Side-chain replacements in a nanobody against a LysR substrate binding domain

The nanobody covered a stretch of β-strand on its target, a LysR substrate binding domain from Eubacteriales, together with the adjoining loops and part of a helix. This surface offered exposed backbone for pairing and hydrophobic side chains bordered by charges of both signs. All structures and binding outcomes described here were computed predictions, not measurements.

Target sequence: MLGEDSLALGFVCGDYEGAVNKVLVKQDKAYIVSKYTIDIDKLLQMQRIDYKSNYKSIEILNKCRNERYKENQHKGMFSGYIDFAWKLIDKGLGYTTCFLADEFKNKYNLELYSLLDSRGKNITRNTWFIYSKTKKFNKIEEEFIKFIQDKMISI

Starting nanobody, numbered sequentially along the chain: QVQLQESGGGLVQAGGSLRLSCAASGSILSLYFMGWYRQAPGKQRELVAAIYSGGDTDYANSVKGRFTISRDNAANTVYLQMNSLKPEDTAVYYCNVKKNVIRVGSSGYWGQGTQVTVSS

A model of the two together, with the target as the first chain:
């Protein structure tokens, strides 16, 4: 849990408002995933498969759908965890929208469609390591911060 | 799926003007990129001009100040106004558009091309 008054360091998904330094540690890109080639203009006519996700991911993906399709959708069929959603998609039962890491392996040879902003850049979900700009850290915390910084620089 | 119909090419004298049109089969509001490429014989295809959904434009250095890209959202059409044409502008011109939801690995949708020939 990250609070403004007491939190010294941690990992957060999405934007964090506070007096903190940030190191980008992970960037996932948004995709629509389906078994078959789909007509993106008619996406609202297809069964959406939803899965358990965090609040920030849901917010980003809902915004993307609303902007592109001009309507709030009814909830999709809830599959529980994303692993089951993959199986349903592989059977041709619908599509989903999700964030995928660059390391994602497309084992089912599914169709992927990138979600892009107005400049052609991927819509992303970022994970940041944050630490207070003002708080004094003990030696272990300082070494952990340095470790994260060094690891991200080598990327 | 987007189908593109190009028009406006032809033969023109150096110093002349042409206006290319690229009519899309559906709304262009979902397109983040609308552009013109050209390919002269023996050369690689090159970007000539692009307009993005936010209104920003890009031009190749060789055409800056002479060519203008624009769009008409109501007509679902992208235009390339080509002024002060030079023989080196002779090429097949291709319309290319890309949706802000695009299949991974896709270069978007392409027209069949329209020939522009500039005589000296």
């Amino acid at each position: 849990m990250l609070g403004e008054d007491s939190l010294a360091l941690g990992f957060v998904c999405g934007d964090y408002e506070g007096a903190v330094n940030k190191v980008l540690v992970k960037q996932d890109k948004a995709y629509i995933v389906s078994k078959y080639t789909i007509d993106i203009d008619k996406l609202l006519q297809m069964q959406r498969i939803d899965y358990k996700s965090n609040y920030k991911s849901i917010e980003i993906l809902n915004k993307c759908r609303n902007e592109r399709y001009k309507e709030n959708q009814h909830k999709g069929m809830f599959s529980g965890y994303i692993d089951f959603a993959w199986k349903l998609i592989d059977k041709g039962l619908g599509y989903t929208t999700c964030f995928l890491a660059d390391e994602f392996k497309n084992k089912y040879n599914l169709e992927l469609y990138s979600l892009l902003d107005s400049r052609g850049k991927n819509i992303t979900r970022n994970t940041w390591f944050i630490y207070s700009k003002t708080k004094k850290f003990n030696k272990i915390e300082e070494e952990f911060i340095k470790f994260i910084q060094d690891k991200m620089i080598s990327i | 799926q987007v189908q593109l119909q190009e028009s406006g090419g032809g033969l023109v004298q150096a110093g002349g003007s042409l206006r290319l049109s690229c009519a899309a089969s559906g709304s262009i509001l979902s397109l983040y990129f609308m552009g013109w490429y050209r390919q002269a014989p023996g050369k690689q295809r090159e970007l000539v001009a692009a307009i993005y959904s936010g209104g920003d434009t890009d031009y190749a250095n060789s055409v800056k100040g002479r060519f203008t890209i624009s769009r008409d959202n109501a007509a679902n059409t992208v235009y390339l106004q080509m002024n002060s044409l030079k023989p080196e502008d002779t090429a097949v011109y291709y319309c290319n558009v890309k949706k802000n939801v695009i299949r991974v690995g896709s270069s978007g949708y392409w027209g069949q091309g329209t020939q522009v020939t500039v005589s000296s």

At the start, binder CDR3 residues N100, I102 and V104 formed backbone hydrogen bonds with target L116, S114 and L112, respectively. Binder D56, K99 and R103 made salt bridges with target R119, D41 and E111. Each mutant was built on, and compared with, the best design so far, termed the baseline.

The first mutant combined Y32I, N100S and I102L. In CDR1, Y32 had rested against target L116, S118, R119 and G120, while the side chains of N100 and I102 lay on target R68 and L116, respectively. Following these replacements, the complex showed improved predicted binding, and all three were carried forward. Binder I32 kept only the target L116 contact, S100 hydrogen-bonded to target R68, and L102 preserved the isoleucine's interactions. Binder V101 also gained packing on target I32 and Y113. CDR3 may have settled more closely, but no single replacement could be credited.

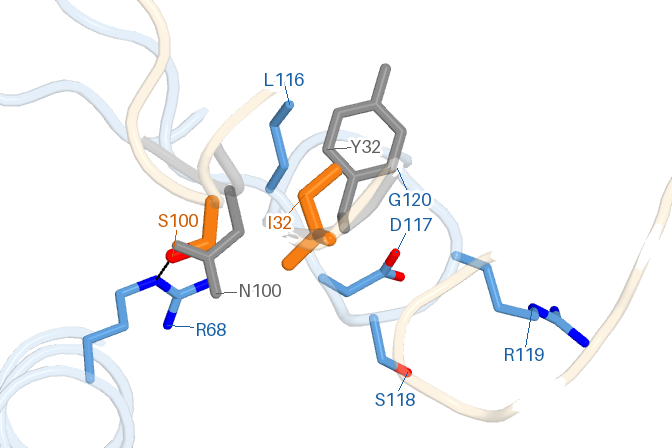
N100S and Y32I are shown near target R68 and L116 to G120, with old side chains gray, new ones orange and target residues blue. The close-ups each come from a single predicted structure, whose polar contacts are dashed; only those that persist from model to model count as bonds in the text.

R103W replaced the CDR3 arginine that paired with target E111 and lay against target Y113. In simulations of the complex, this mutant was predicted to bind far less favorably than the baseline. It could not be placed reliably on the target, so its contacts were unknown. Tryptophan is bulky and uncharged, and probably could not substitute for a flexible side chain supplying both packing and a salt bridge.

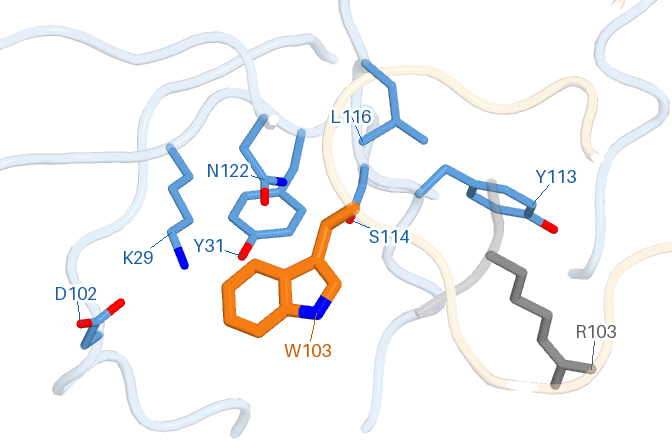
R103W is overlaid on the earlier design's pose, near target Y31, Y113, S114 and L116.

The next mutant joined R103S with Y52F and G54R in CDR2. Y52 had packed against target R119, G54 had grazed target S118, and R103 had engaged target E111 and Y113. The predicted effect was strongly unfavorable, and no dependable binding arrangement emerged. Loss of the salt bridge was a plausible cause, although the missing tyrosine hydroxyl or a new positive charge near target R119 could have contributed.

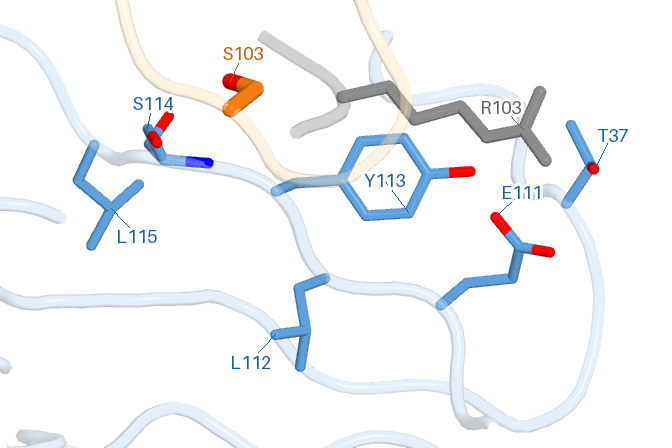
R103S is overlaid on the earlier design's pose, beside target T37 and E111 to L115.

S100N restored the original asparagine in CDR3, where serine had hydrogen-bonded to target R68 and the backbone of target L116. The prediction placed it about level with the baseline, and serine was retained. Asparagine kept the backbone bond and packed against target R68. The serine's bond to that arginine thus seemed dispensable, and the earlier gain probably came from Y32I, I102L or both.

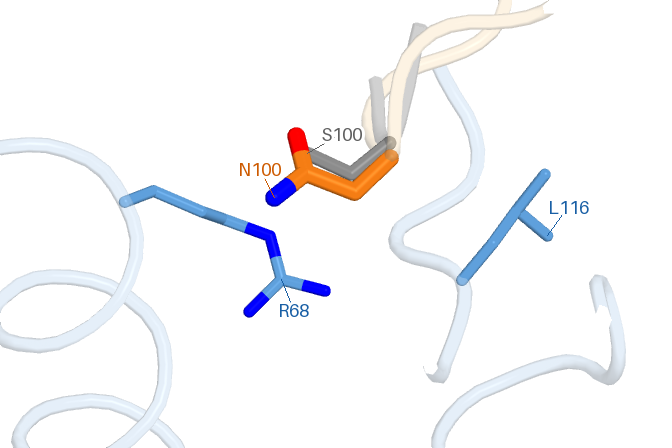
S100N is shown with target R68 and L116.

S100T added a methyl group to the same serine beside target R68 and L116. Following this replacement, modelled binding was impaired. Threonine kept both hydrogen bonds, so the contacts did not explain the decline. Its branching next to the backbone, which serine and asparagine lack, may have fitted poorly.

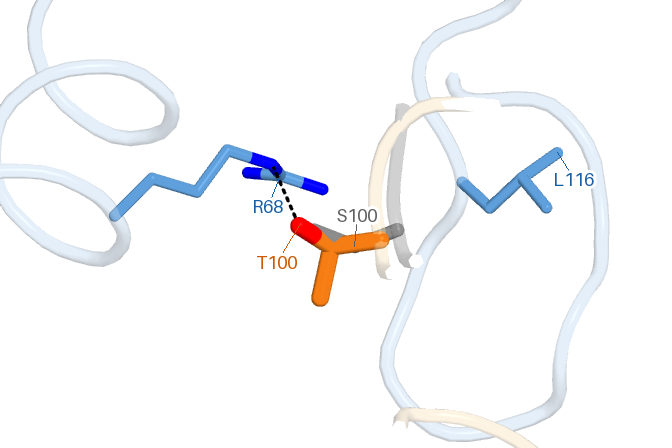
S100T is shown with target R68 and L116.

F33Y added a hydroxyl to a CDR1 residue that had no persistent contact with the target. The mutant was predicted to bind more favorably and became the baseline. Y33 also stayed off the target, but binder S27 gained a hydrogen bond to target D41, and binder I28 engaged that aspartate through packing and a backbone hydrogen bond. Meanwhile, binder S100 lost its hydrogen bond to target R68, and V101 its packing on target I32 and Y113. The benefit was probably indirect, arising from a repositioned CDR1.

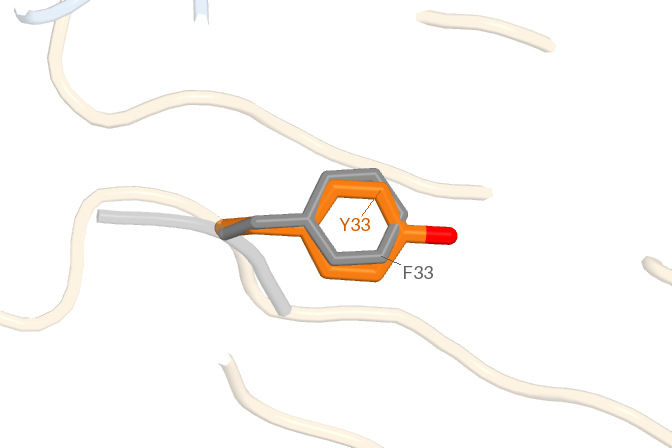
F33Y is shown with no target residue near enough to be drawn.

K99N removed the CDR3 lysine that formed a salt bridge with target D41. The computed effect was negligible, and lysine was kept. N99 only brushed target I40 and L116, but binder L29 and V101 gained packing on target I40 and I32, respectively, and the S100 backbone bonded to target R68. These contacts may have compensated, or the salt bridge may have contributed little.

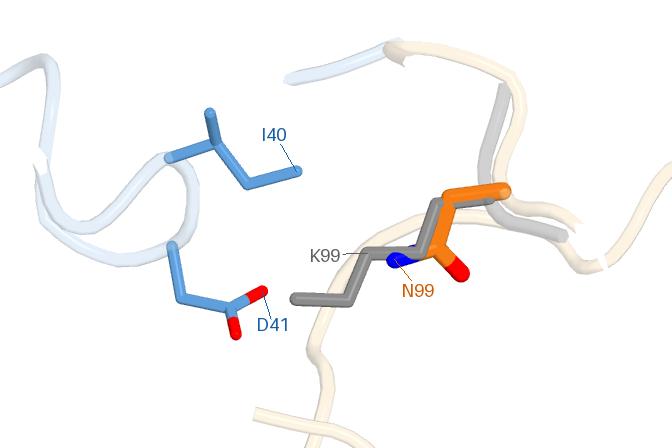
K99N is shown with target I40 and D41.

S30Y, S100D and L102Q were introduced together. S30 in CDR1 had lightly touched target K70, while S100 and L102 had packed against target R68 and L116, respectively, and paired with the strand. The prediction put this mutant below the baseline. Y30 lay against target D41, R65 and Y69, D100 formed a salt bridge with target R65, and Q102 kept the leucine's contacts. Binder V101 regained target Y113, but I28 lost its packing on target D41 and Y69, and L29 on target R68. Disturbed CDR1 packing or a polar group against target L116 may have outweighed the gains.

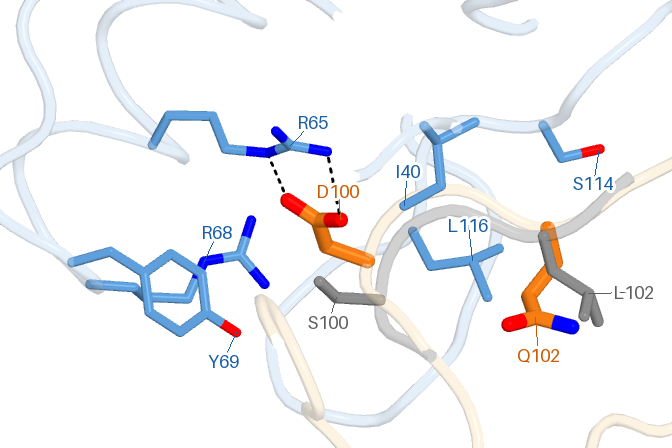
S100D and L102Q are shown with target I40, R65, R68, Y69, S114 and L116.

Another mutant carried S30D, D56I and R103E. S30 and D56 had made only marginal contact with target K70 and R119, respectively, whereas R103 had held target E111 and Y113. Following these replacements, predicted binding was severely impaired, and the nanobody adopted a different pose. D30 had no lasting contact, I56 lay against target L116 and K121, and E103 merely skimmed target R68. Repulsion between E103 and target E111 probably disfavored the original arrangement, though that replacement was not tested alone.

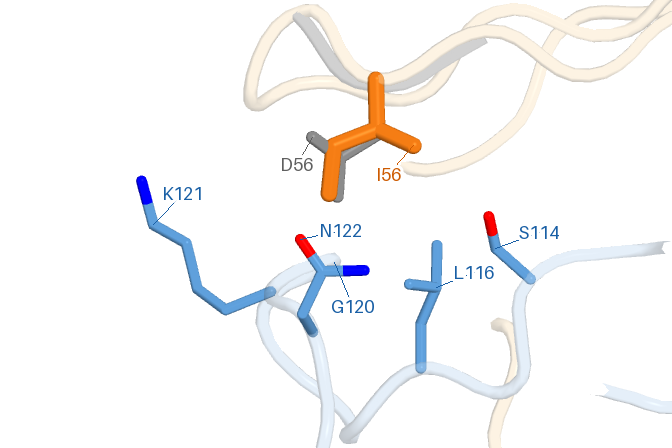
D56I is shown near target L116, G120 and K121, with the old binder overlaid on the new pose.

R103N put a short, neutral amide in place of the arginine contacting target E111 and Y113. In simulations, its predicted binding was far less favorable than that of the baseline, and its position on the target was uncertain. Together with R103W, this suggested that neither polarity nor bulk was sufficient, and that the site needed arginine's positive charge, its reach or both.

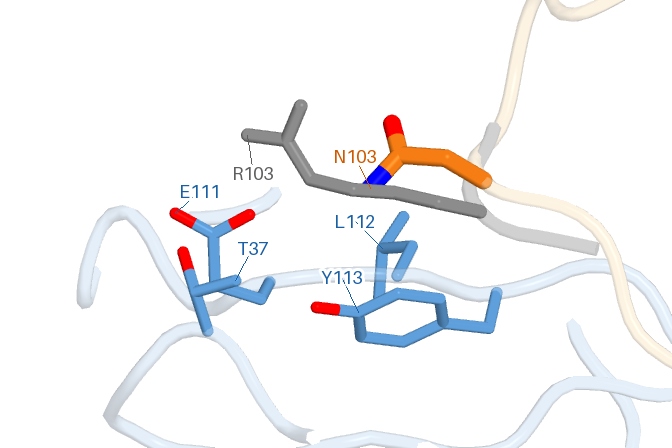
R103N is shown with target T37, E111, L112 and Y113.

I28T altered the CDR1 residue that packed against target D41 and Y69 and bonded to that aspartate through its backbone. It had essentially no predicted effect and was not adopted. T28 kept the backbone bond and exchanged the packing for further hydrogen bonds to target D41. Binder L29 also bonded to that aspartate through its backbone and met target I40. The new interactions apparently balanced those lost.

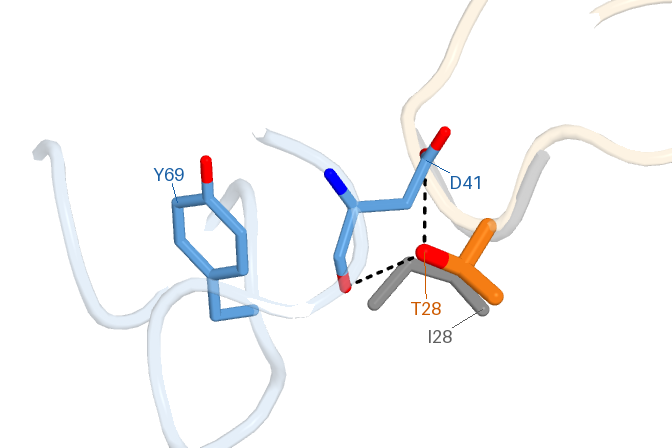
I28T is shown with target D41 and Y69.

S100A removed the hydroxyl from the serine that now rested on target R68 and paired with target L116. The calculation placed it roughly level with the baseline, which was retained. Alanine kept only the backbone bond to target L116, suggesting that the main chain did most of the work at this position.

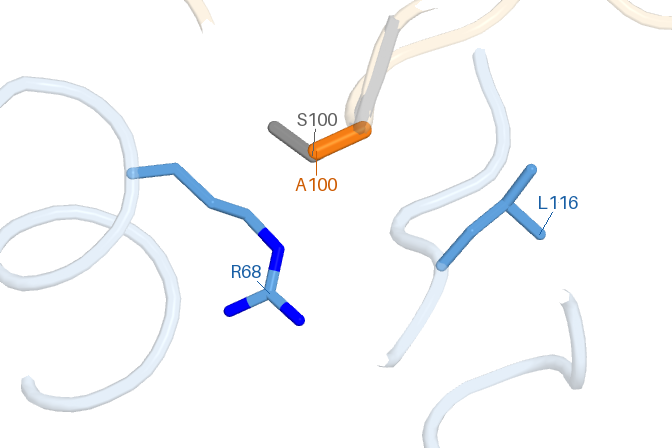
S100A is shown with target R68 and L116.

S27D replaced the CDR1 serine that hydrogen-bonded to target D41. Following this replacement, the complex showed weaker predicted binding. D27 sat against target D41, bringing negative charges together, and binder I28 lost its backbone bond to that residue and its packing on target D41 and Y69. Repulsion probably displaced the loop, a cost that renewed packing of binder V101 on target I32 and Y113 did not offset.

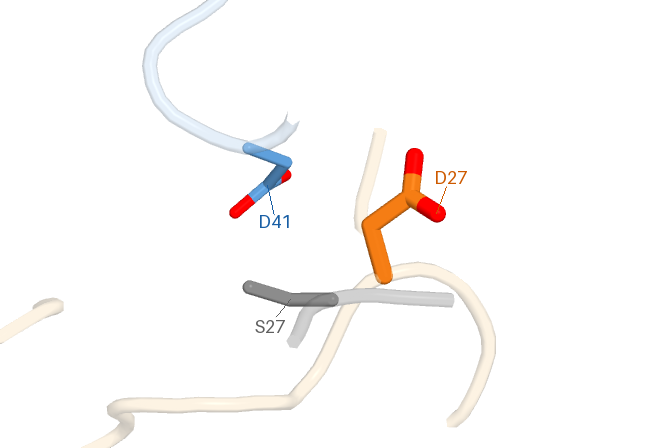
S27D is shown with target D41.

G26S gave a side chain to a CDR1 glycine that had only grazed target D41. This mutant was predicted to bind far less favorably than the baseline. S26 made no consistent target contact, and binder S27 and I28 lost their hold on target D41. Glycine permits backbone angles that other residues disfavor, and the loop may have needed that freedom to reach the aspartate.

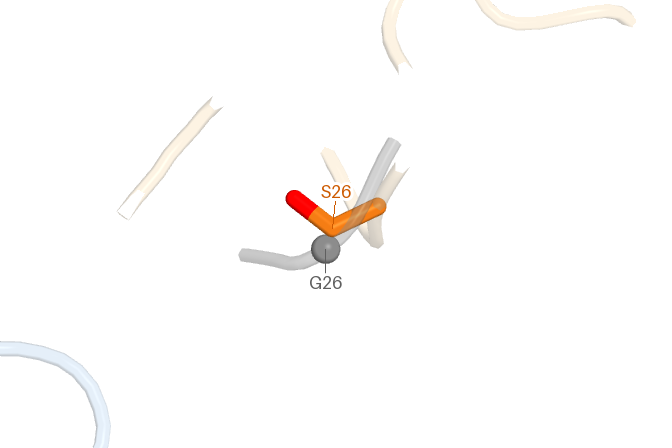
G26S is shown with no target residue close enough to be drawn.

D56N, K99G and S100N were then combined. D56 had lightly touched target R119, K99 had paired with target D41, and S100 had contacted target R68 and L116. The predicted effect was about neutral, and the baseline stood. N56 brushed target S118 and R119, and G99 brushed target L116. N100 kept the serine's contacts and added a backbone hydrogen bond to target R68, while binder L29 and I32 gained packing on target I40 and S118, respectively. As with K99N, the lysine's salt bridge appeared replaceable.

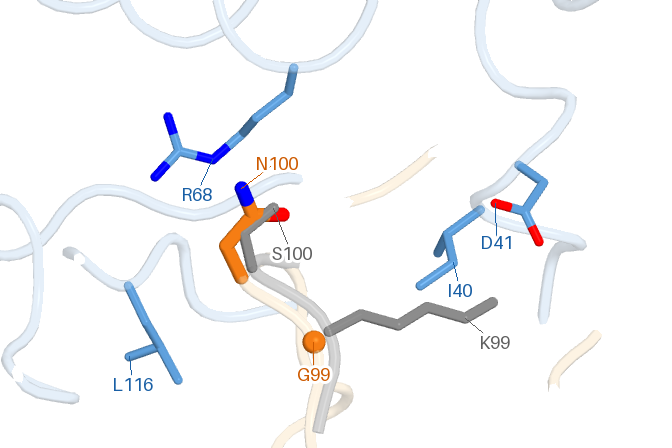
S100N and K99G are shown with target I40, D41, R68 and L116.

The best design overall carried Y32I, F33Y, N100S and I102L. It had a confidently modelled interface and was predicted to bind far better than the starting nanobody.

Its sequence was: QVQLQESGGGLVQAGGSLRLSCAASGSILSLIYMGWYRQAPGKQRELVAAIYSGGDTDYANSVKGRFTISRDNAANTVYLQMNSLKPEDTAVYYCNVKKSVLRVGSSGYWGQGTQVTVSS

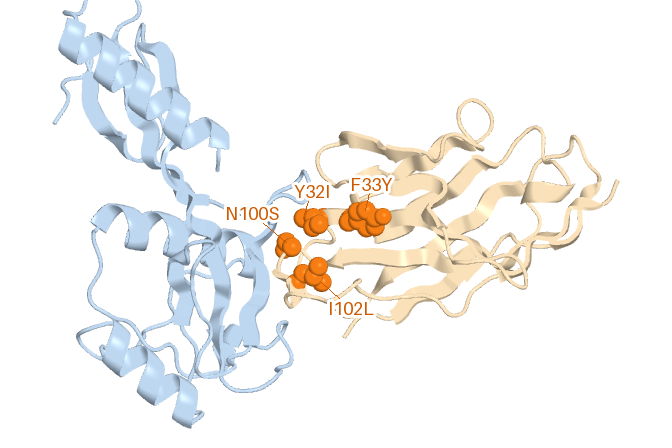
The whole final complex is shown with the target pale blue, the binder pale orange and side chains that differ from the start as orange spheres.

Taken together, the predictions favored a binder whose CDR3 backbone paired with target L116, S114 and L112 through positions 100, 102 and 104. Hydrophobic V101, L102 and V104 packed along this strand, although the valines were never varied. The clearest preference was for arginine at 103, facing target E111 and Y113, since every mutant lacking it fared far worse. Position 100 accepted serine, asparagine or alanine but disfavored branched threonine, and position 99 did not need a charge.

In CDR1, the predictions favored a loop that held target D41, with glycine at 26, a neutral hydrogen-bonding serine at 27, and isoleucine or threonine at 28. Tyrosine at 33 seemed to support this arrangement indirectly, and isoleucine at 32 lay on target L116, though its benefit was not isolated. The changes to avoid were removing binder R103 or G26, placing acidic side chains against target D41 or probably E111, and adding contacts at the expense of the loop's hold on the target.